Side-chain replacements in a minibinder against an Actinomycetes permease

Target, an Actinomycetes permease or possibly one domain of it: MNSQDAAPDEPQTVSIRCSINRAVCVRLSDPVRDDPDCLHYTVEADALGLKARVDGVTAWIWDADLAPFLAQLAADFRGWDGERVWQTNDRDLTVTAAFRSGGHVALTWTLRPWRGPTNSWEASITTWLEAGEQMAALASEVHRLLRPEHPG

Starting binder, 68 residues: HPRPKTEEERILEAILQALKDELAIYYFRQQALYAQGAKGEELEEVERIAEELGEMIRAVFAELARLQ

Backbone model:
Amino acid sequence: MNSQDAAPDEPQTVSIRCSINRAVCVRLSDPVRDDPDCLHYTVEADALGLKARVDGVTAWIWDADLAPFLAQLAADFRGWDGERVWQTNDRDLTVTAAFRSGGHVALTWTLRPWRGPTNSWEASITTWLEAGEQMAALASEVHRLLRPEHPG
Amino acid sequence: HPRPKTEEERILEAILQALKDELAIYYFRQQALYAQGAKGEELEEVERIAEELGEMIRAVFAELARLQ
């Protein structure tokens, strides 16, 4: 059977649920690669009293991608000082990572609307993850969602 | 949609490619400046230009989507 129906075929969402507050969640979804140099995806952030969504988050193939950033964080399971930051060129998505005692990583996800002349809102939520295996699993899921067609 | 591209679509696609090429130049210039430990006005200017190019690119994407 050479069809594409072998797997449950919607690897279309990665959910990042905060380990200390289950109401806090970030979702990356619906990657579209309709351009040879970039992909677009949706990011949603949910917390008590906050729902934010940005469609069409652009990641350029020559930019540092979110998945490699997360993989580097996972590799540094012993921790680091200060904050590490990754963001899209358009600044509609920023991820800030801080290492906390007890082997936890605090990822702060900041969403901004694309509309360049007006930064009418910005929403941030923080998800806590365990360093090591949970971070590595996240990096792997994001890598798979965003399709690893890059050379490296 | 499998319809032929209009002249307007072809022009916008050429503009898009030029903007992408220029953005890539500024992206790599930013990386070189980061590697040198640069701070201050030169880096801020390069970052601002890259953001402006990104905004122009998204506007062209939006117009192409409107034209189908």

The site consists mostly of target loops, with exposed tryptophans among charged residues. On the binder's first helix, Lys20 pairs with target Asp35 and Asp37, while Leu23, Ala24, Tyr27 and Phe28 gather around target Trp62. Its second helix reaches target Trp60, Asn89, Asp90 and Arg91. All structures and binding changes here are computed, not measured in the lab. Each mutant is compared with the parent, the best binder so far.

If the binder takes on Glu51Asp + Phe61Asp, its predicted engagement is severely impaired. No reliable pose emerges. In the parent, Glu51 forms a salt bridge with target Arg91, and Phe61 rests against target Asp35, Cys38 and His40. A shorter acid at 51 might fall short, and an acid at 61 might repel Asp35.

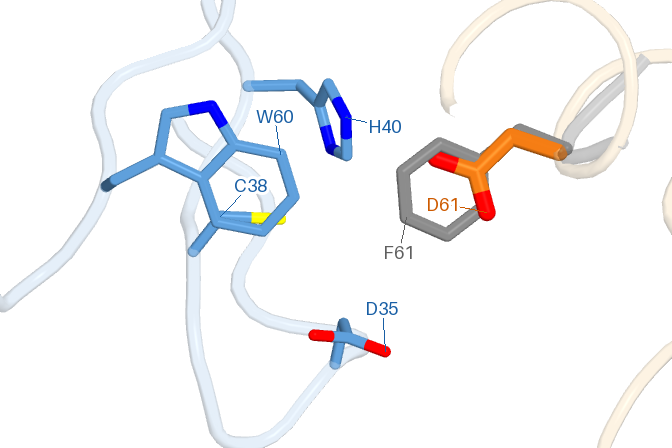
Phe61Asp overlaid on the parent's pose by target Asp35, Cys38 and His40, with the old side chain gray, the new orange and the target blue. Each close-up shows one of several predicted models, with close polar atoms joined by dashes; some don't hold up in repeat predictions, and the text doesn't count them.

Lys20Ile + Leu23Val + Phe28Met is predicted to render the binder far less potent, and its placement becomes uncertain. Isoleucine cannot keep the salt bridges of Lys20, and the other replacements alter packing on target Trp60 and Trp62. Their effects cannot be separated.

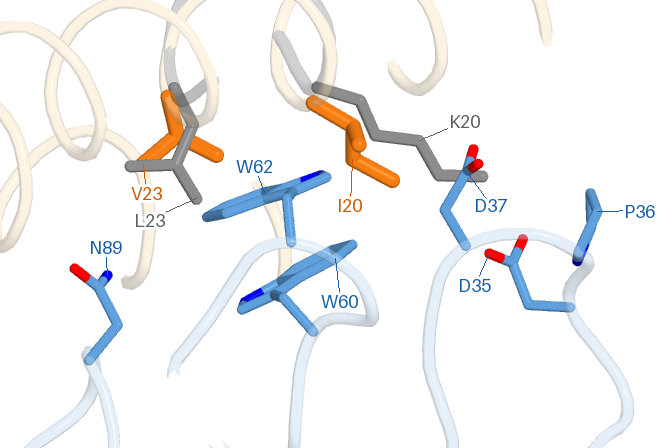
Lys20Ile + Leu23Val overlaid on the parent's pose by target Asp35, Asp37, Trp60 and Trp62.

The Leu23Tyr mutant is expected to bind much more weakly than the parent. Binder Leu23 lies against both target Trp60 and Trp62, and changing it alone leaves no dependable pose. The spot probably suits leucine's shape better than a large ring with a hydroxyl.

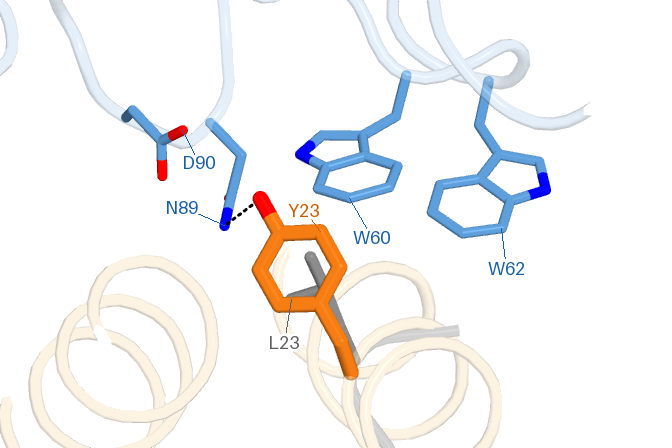
Leu23Tyr beside target Trp60 and Trp62.

Lys20Arg + Arg58Lys is, by prediction, highly detrimental to binding. Both charges survive, yet the complex is poorly defined. Binder Arg58 normally pairs with target Asp90 and Asp92 and hydrogen-bonds to target Thr58 and the Gly56 backbone. Geometry at either position may matter beyond charge.

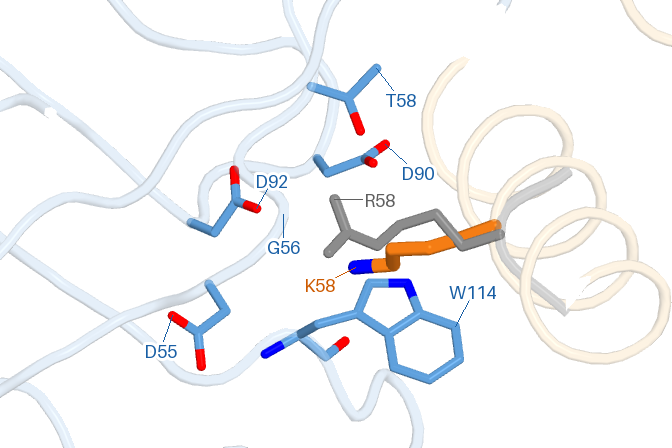
Arg58Lys overlaid on the parent's pose by target Gly56, Thr58, Asp90 and Asp92.

The Arg48Glu + Ala59Glu mutant is modelled to associate more readily and becomes the parent. Binder position 48 has no stable contact before or after, and position 59 merely trades grazing target Trp114 for grazing Arg115. Direct contacts do not explain the gain, though added negative charge may suit the nearby target arginines.

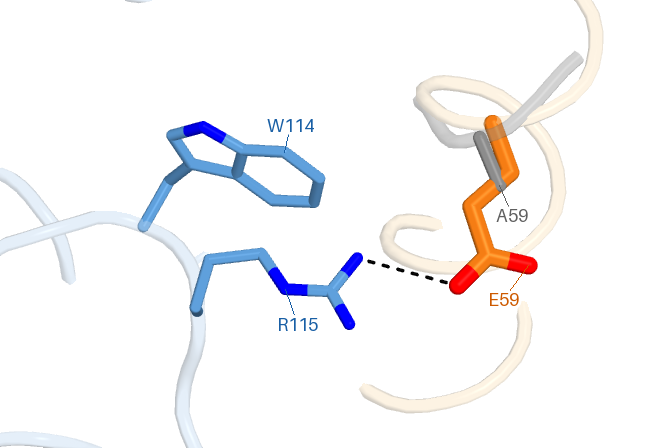
Ala59Glu near target Trp114 and Arg115.

With Leu23Ala + Gln30Phe + Phe61Leu, predicted engagement falls sharply and no convincing pose remains. Alanine removes most of the side chain that met target Trp60 and Trp62, which may be enough. However, the binder also loses its ring near target His40 and gains one where Gln30 brushed target Asn89.

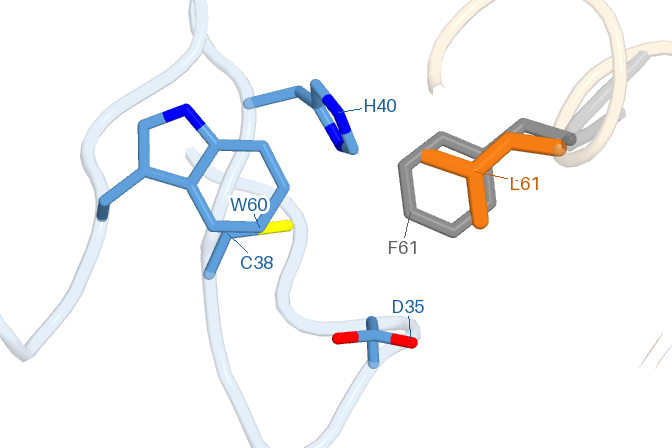
Phe61Leu overlaid on the parent's pose by target Asp35, Cys38 and His40.

Glu51Phe is expected to make the binder more potent, and it is carried forward. Position 51 gives up its salt bridge to target Arg91 and instead packs against Asp90 and Arg91. Binder Glu48 takes over that bridge, and Phe28 settles against target Trp62. Arginine's flat, charged end is a good partner for an aromatic ring, so Arg91 plausibly benefits from both a ring and an acid.

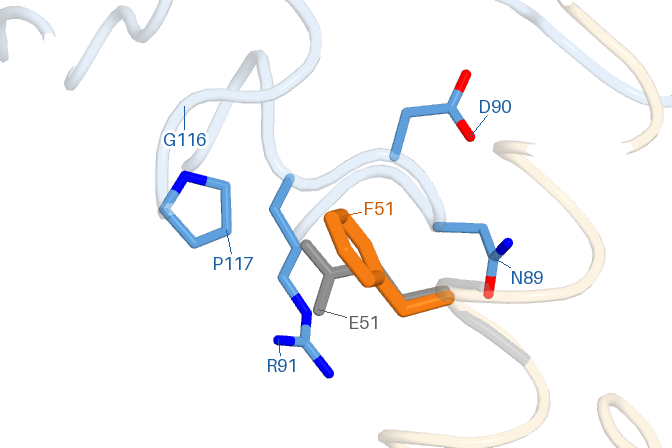
Glu51Phe beside target Asp90 and Arg91.

The Leu23Phe + Phe51Glu + Gly54Leu mutant shows far weaker computed binding, with no trustworthy pose. It undoes the previous gain, enlarges position 23 beside the target tryptophans, and adds bulk where binder Gly54 skims target Asn89 and Asp90. Crowding at either spot is possible.

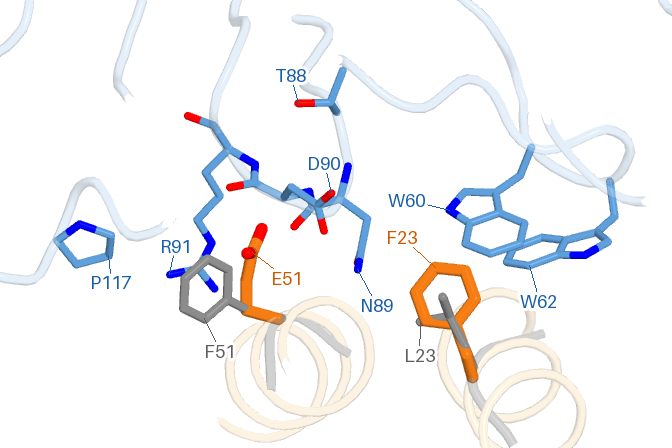
Leu23Phe + Phe51Glu overlaid on the parent's pose by target Trp60, Trp62, Asp90 and Arg91.

Leu23Gln + Ala24Ile + Arg58Gly is predicted to be very harmful to binding. The binder finds no settled position. Glutamine brings a polar group to the target tryptophans, isoleucine may crowd Trp62, and glycine both removes the salt bridges of Arg58 and tends to loosen a helix.

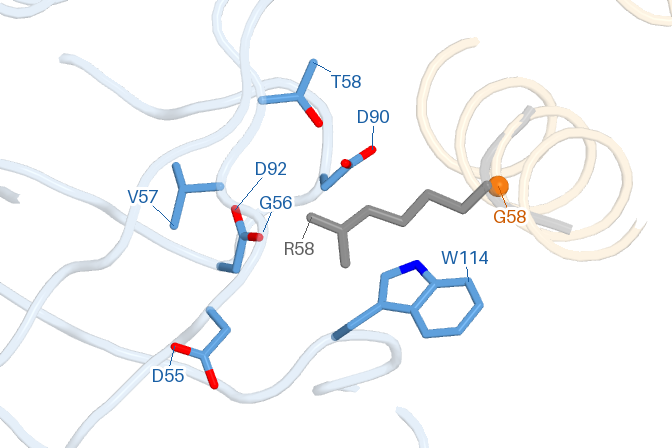
Arg58Gly overlaid on the parent's pose by target Gly56, Asp90, Asp92 and Trp114.

The Glu48Arg mutant is computed to associate far less readily. The salt bridge to target Arg91 disappears, and the new arginine makes no lasting contact. Binder Tyr27 also leaves target Ala64, although Phe61 gains packing on target Trp60. This single reversion suggests that the acid at 48 matters, at least alongside Phe51.

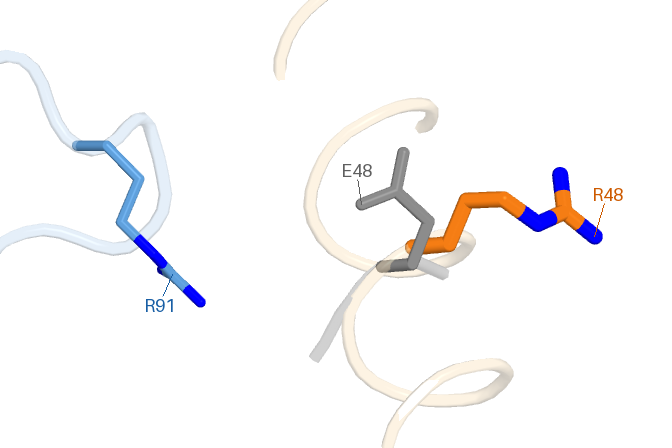
Glu48Arg near target Arg91.

If the binder carries Lys20Arg + Leu23Trp + Tyr27Met, its modelled engagement is badly impaired and the pose is unresolved. Methionine cannot reproduce the hydrogen bonds from Tyr27 to target Asp63 and the Ala64 backbone. Tryptophan may also be too large at 23, and arginine changes the reach toward target Asp35 and Asp37.

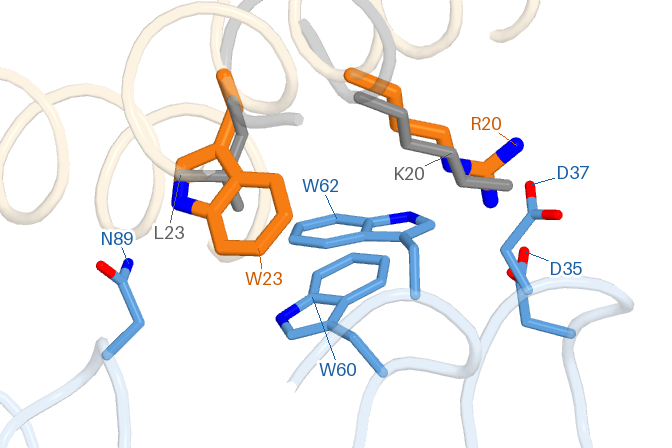
Lys20Arg + Leu23Trp overlaid on the parent's pose by target Asp35, Asp37, Trp60 and Trp62.

Leu23Val + Ala24Asp is predicted to leave the binder much less potent, again without a credible pose. Both original residues touch target Trp62. Valine is shorter and less comfortable in a helix, while aspartate would put a negative charge against the ring.

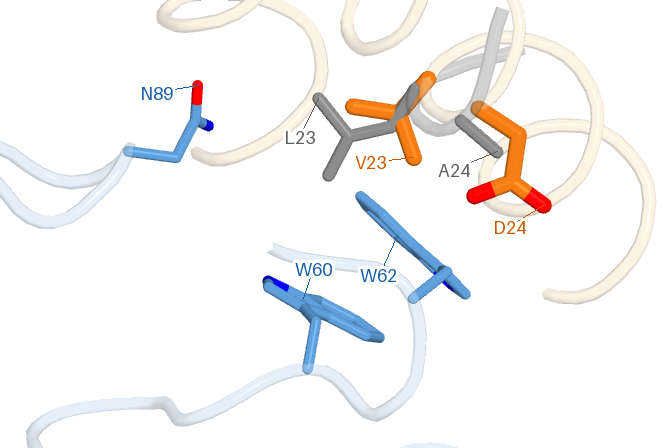
Leu23Val + Ala24Asp overlaid on the parent's pose by target Trp60 and Trp62.

The Ala24Pro + Tyr34Arg mutant is expected to bind more strongly and becomes the parent. Proline keeps alanine's contact with target Trp62, and position 34 has no persistent partner in either form. Binder Glu59 gains packing on target Trp114, while Tyr27 loses its contacts with target Ala64. Proline usually strains a helix, and these contacts offer no clear explanation.

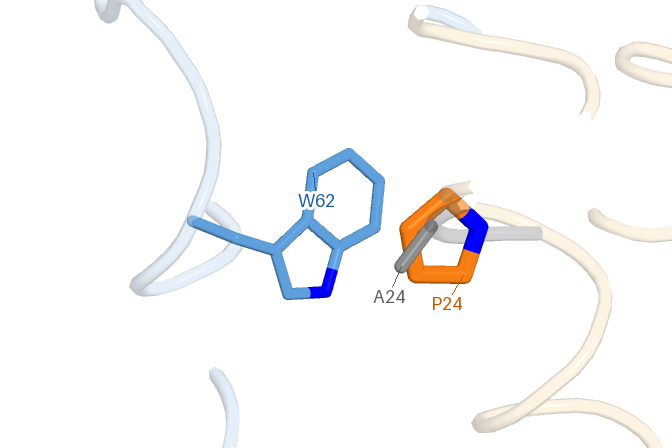
Ala24Pro beside target Trp62.

Phe28Lys + Gln30Ala + Phe61Lys is predicted to be beneficial, and all three are kept. The pose shifts. Binder position 28 exchanges packing on target Trp62 for a salt bridge to Asp63, and Lys61 pairs with target Asp35 and Asp37. Ala30 loses the faint touch on target Asn89. Binder Leu23, Pro24 and Tyr27 now meet target Ile61, Leu23 leaves Trp62, and Lys20 releases target Asp35 and Trp60. Matching lysines to the target's acids plausibly helps, though no replacement is tested alone.

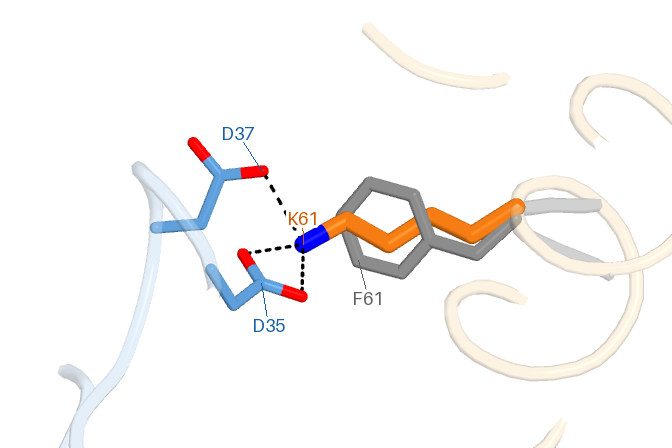
Phe61Lys by target Asp35 and Asp37, with the old binder overlaid on the new pose.

The Gln31Glu + Lys61Arg mutant is modelled to associate much less readily. Binder Arg61 keeps the bridge to target Asp35 but swaps Asp37 for a hydrogen bond to His40. Position 31 loses its light contact with target Ala64 and Trp86. The first helix slips off target Ile61 and back toward Trp62, suggesting that one or both replacements disfavor the newer pose.

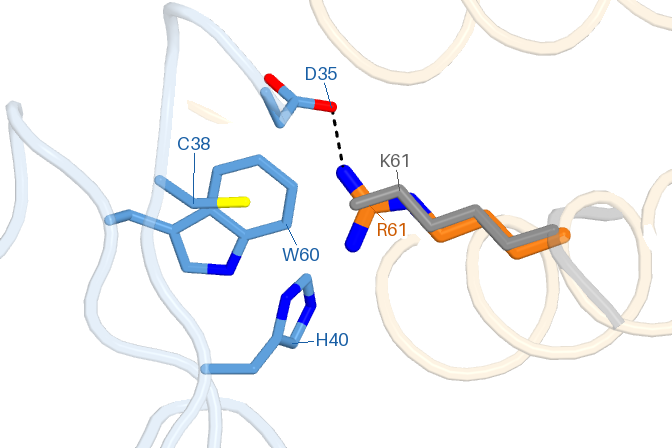
Lys61Arg by target Asp35 and His40, with the old binder overlaid on the new pose.

If the binder takes on Glu47Thr + Arg58Asp, its predicted engagement is roughly preserved, and the parent stays. Threonine loses the hydrogen bonds of Glu47 to target Gln87 and Arg91. In this pose, binder Arg58 pairs with target Asp90 but sits near the like-charged Arg115. Aspartate reverses that arrangement, so the effects may cancel. New contacts from binder Gln31 to target Val85 and Trp86 may also compensate.

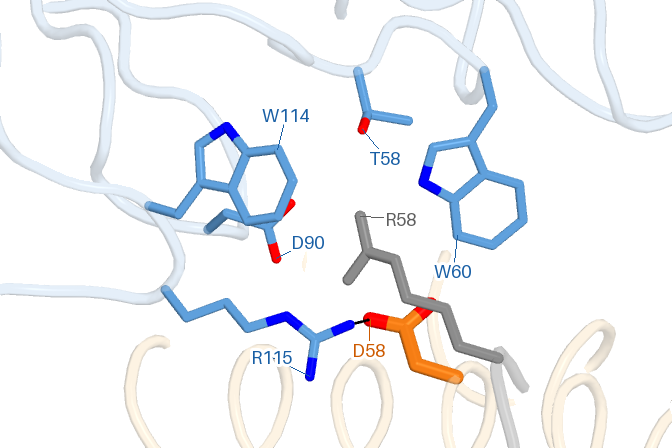
Arg58Asp among target Thr58, Trp60, Asp90 and Arg115.

The best design carries Ala24Pro + Phe28Lys + Gln30Ala + Tyr34Arg + Arg48Glu + Glu51Phe + Ala59Glu + Phe61Lys. Its interface is confidently modelled, and its predicted binding is far better than at the start.

Final binder: HPRPKTEEERILEAILQALKDELPIYYKRAQALRAQGAKGEELEEVEEIAFELGEMIREVKAELARLQ

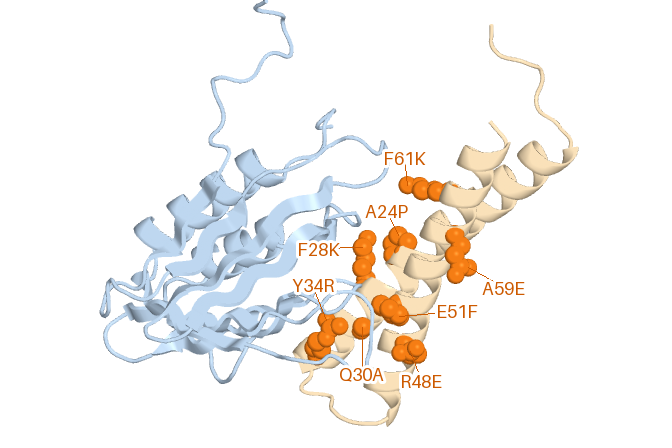
The final complex, with the target pale blue, the binder pale orange and the replaced side chains as orange spheres.

The predictions favor a nonpolar center, with binder Leu23 and Ile57 on target Trp60, and Leu23, Pro24 and Tyr27 on target Ile61. Tyr27 also hydrogen-bonds to target Trp86 and the backbones of Ala64 and Gln87. Every mutant lacking Leu23 fares far worse, although only tyrosine is tested alone.

Around that center, the favored design has lysines at 20 and 61 for the target's Asp35 and Asp37 patch, and at 28 for target Asp63. The best-isolated preferences are an aromatic ring at 51 and an acid at 48, both facing target Arg91. Position 58 appears to accept either charge in the final pose. The predictions argue against replacing Leu23 or putting a positive charge at 48, and, on evidence from combined replacements only, against exchanging Lys20 or Lys61 for arginine.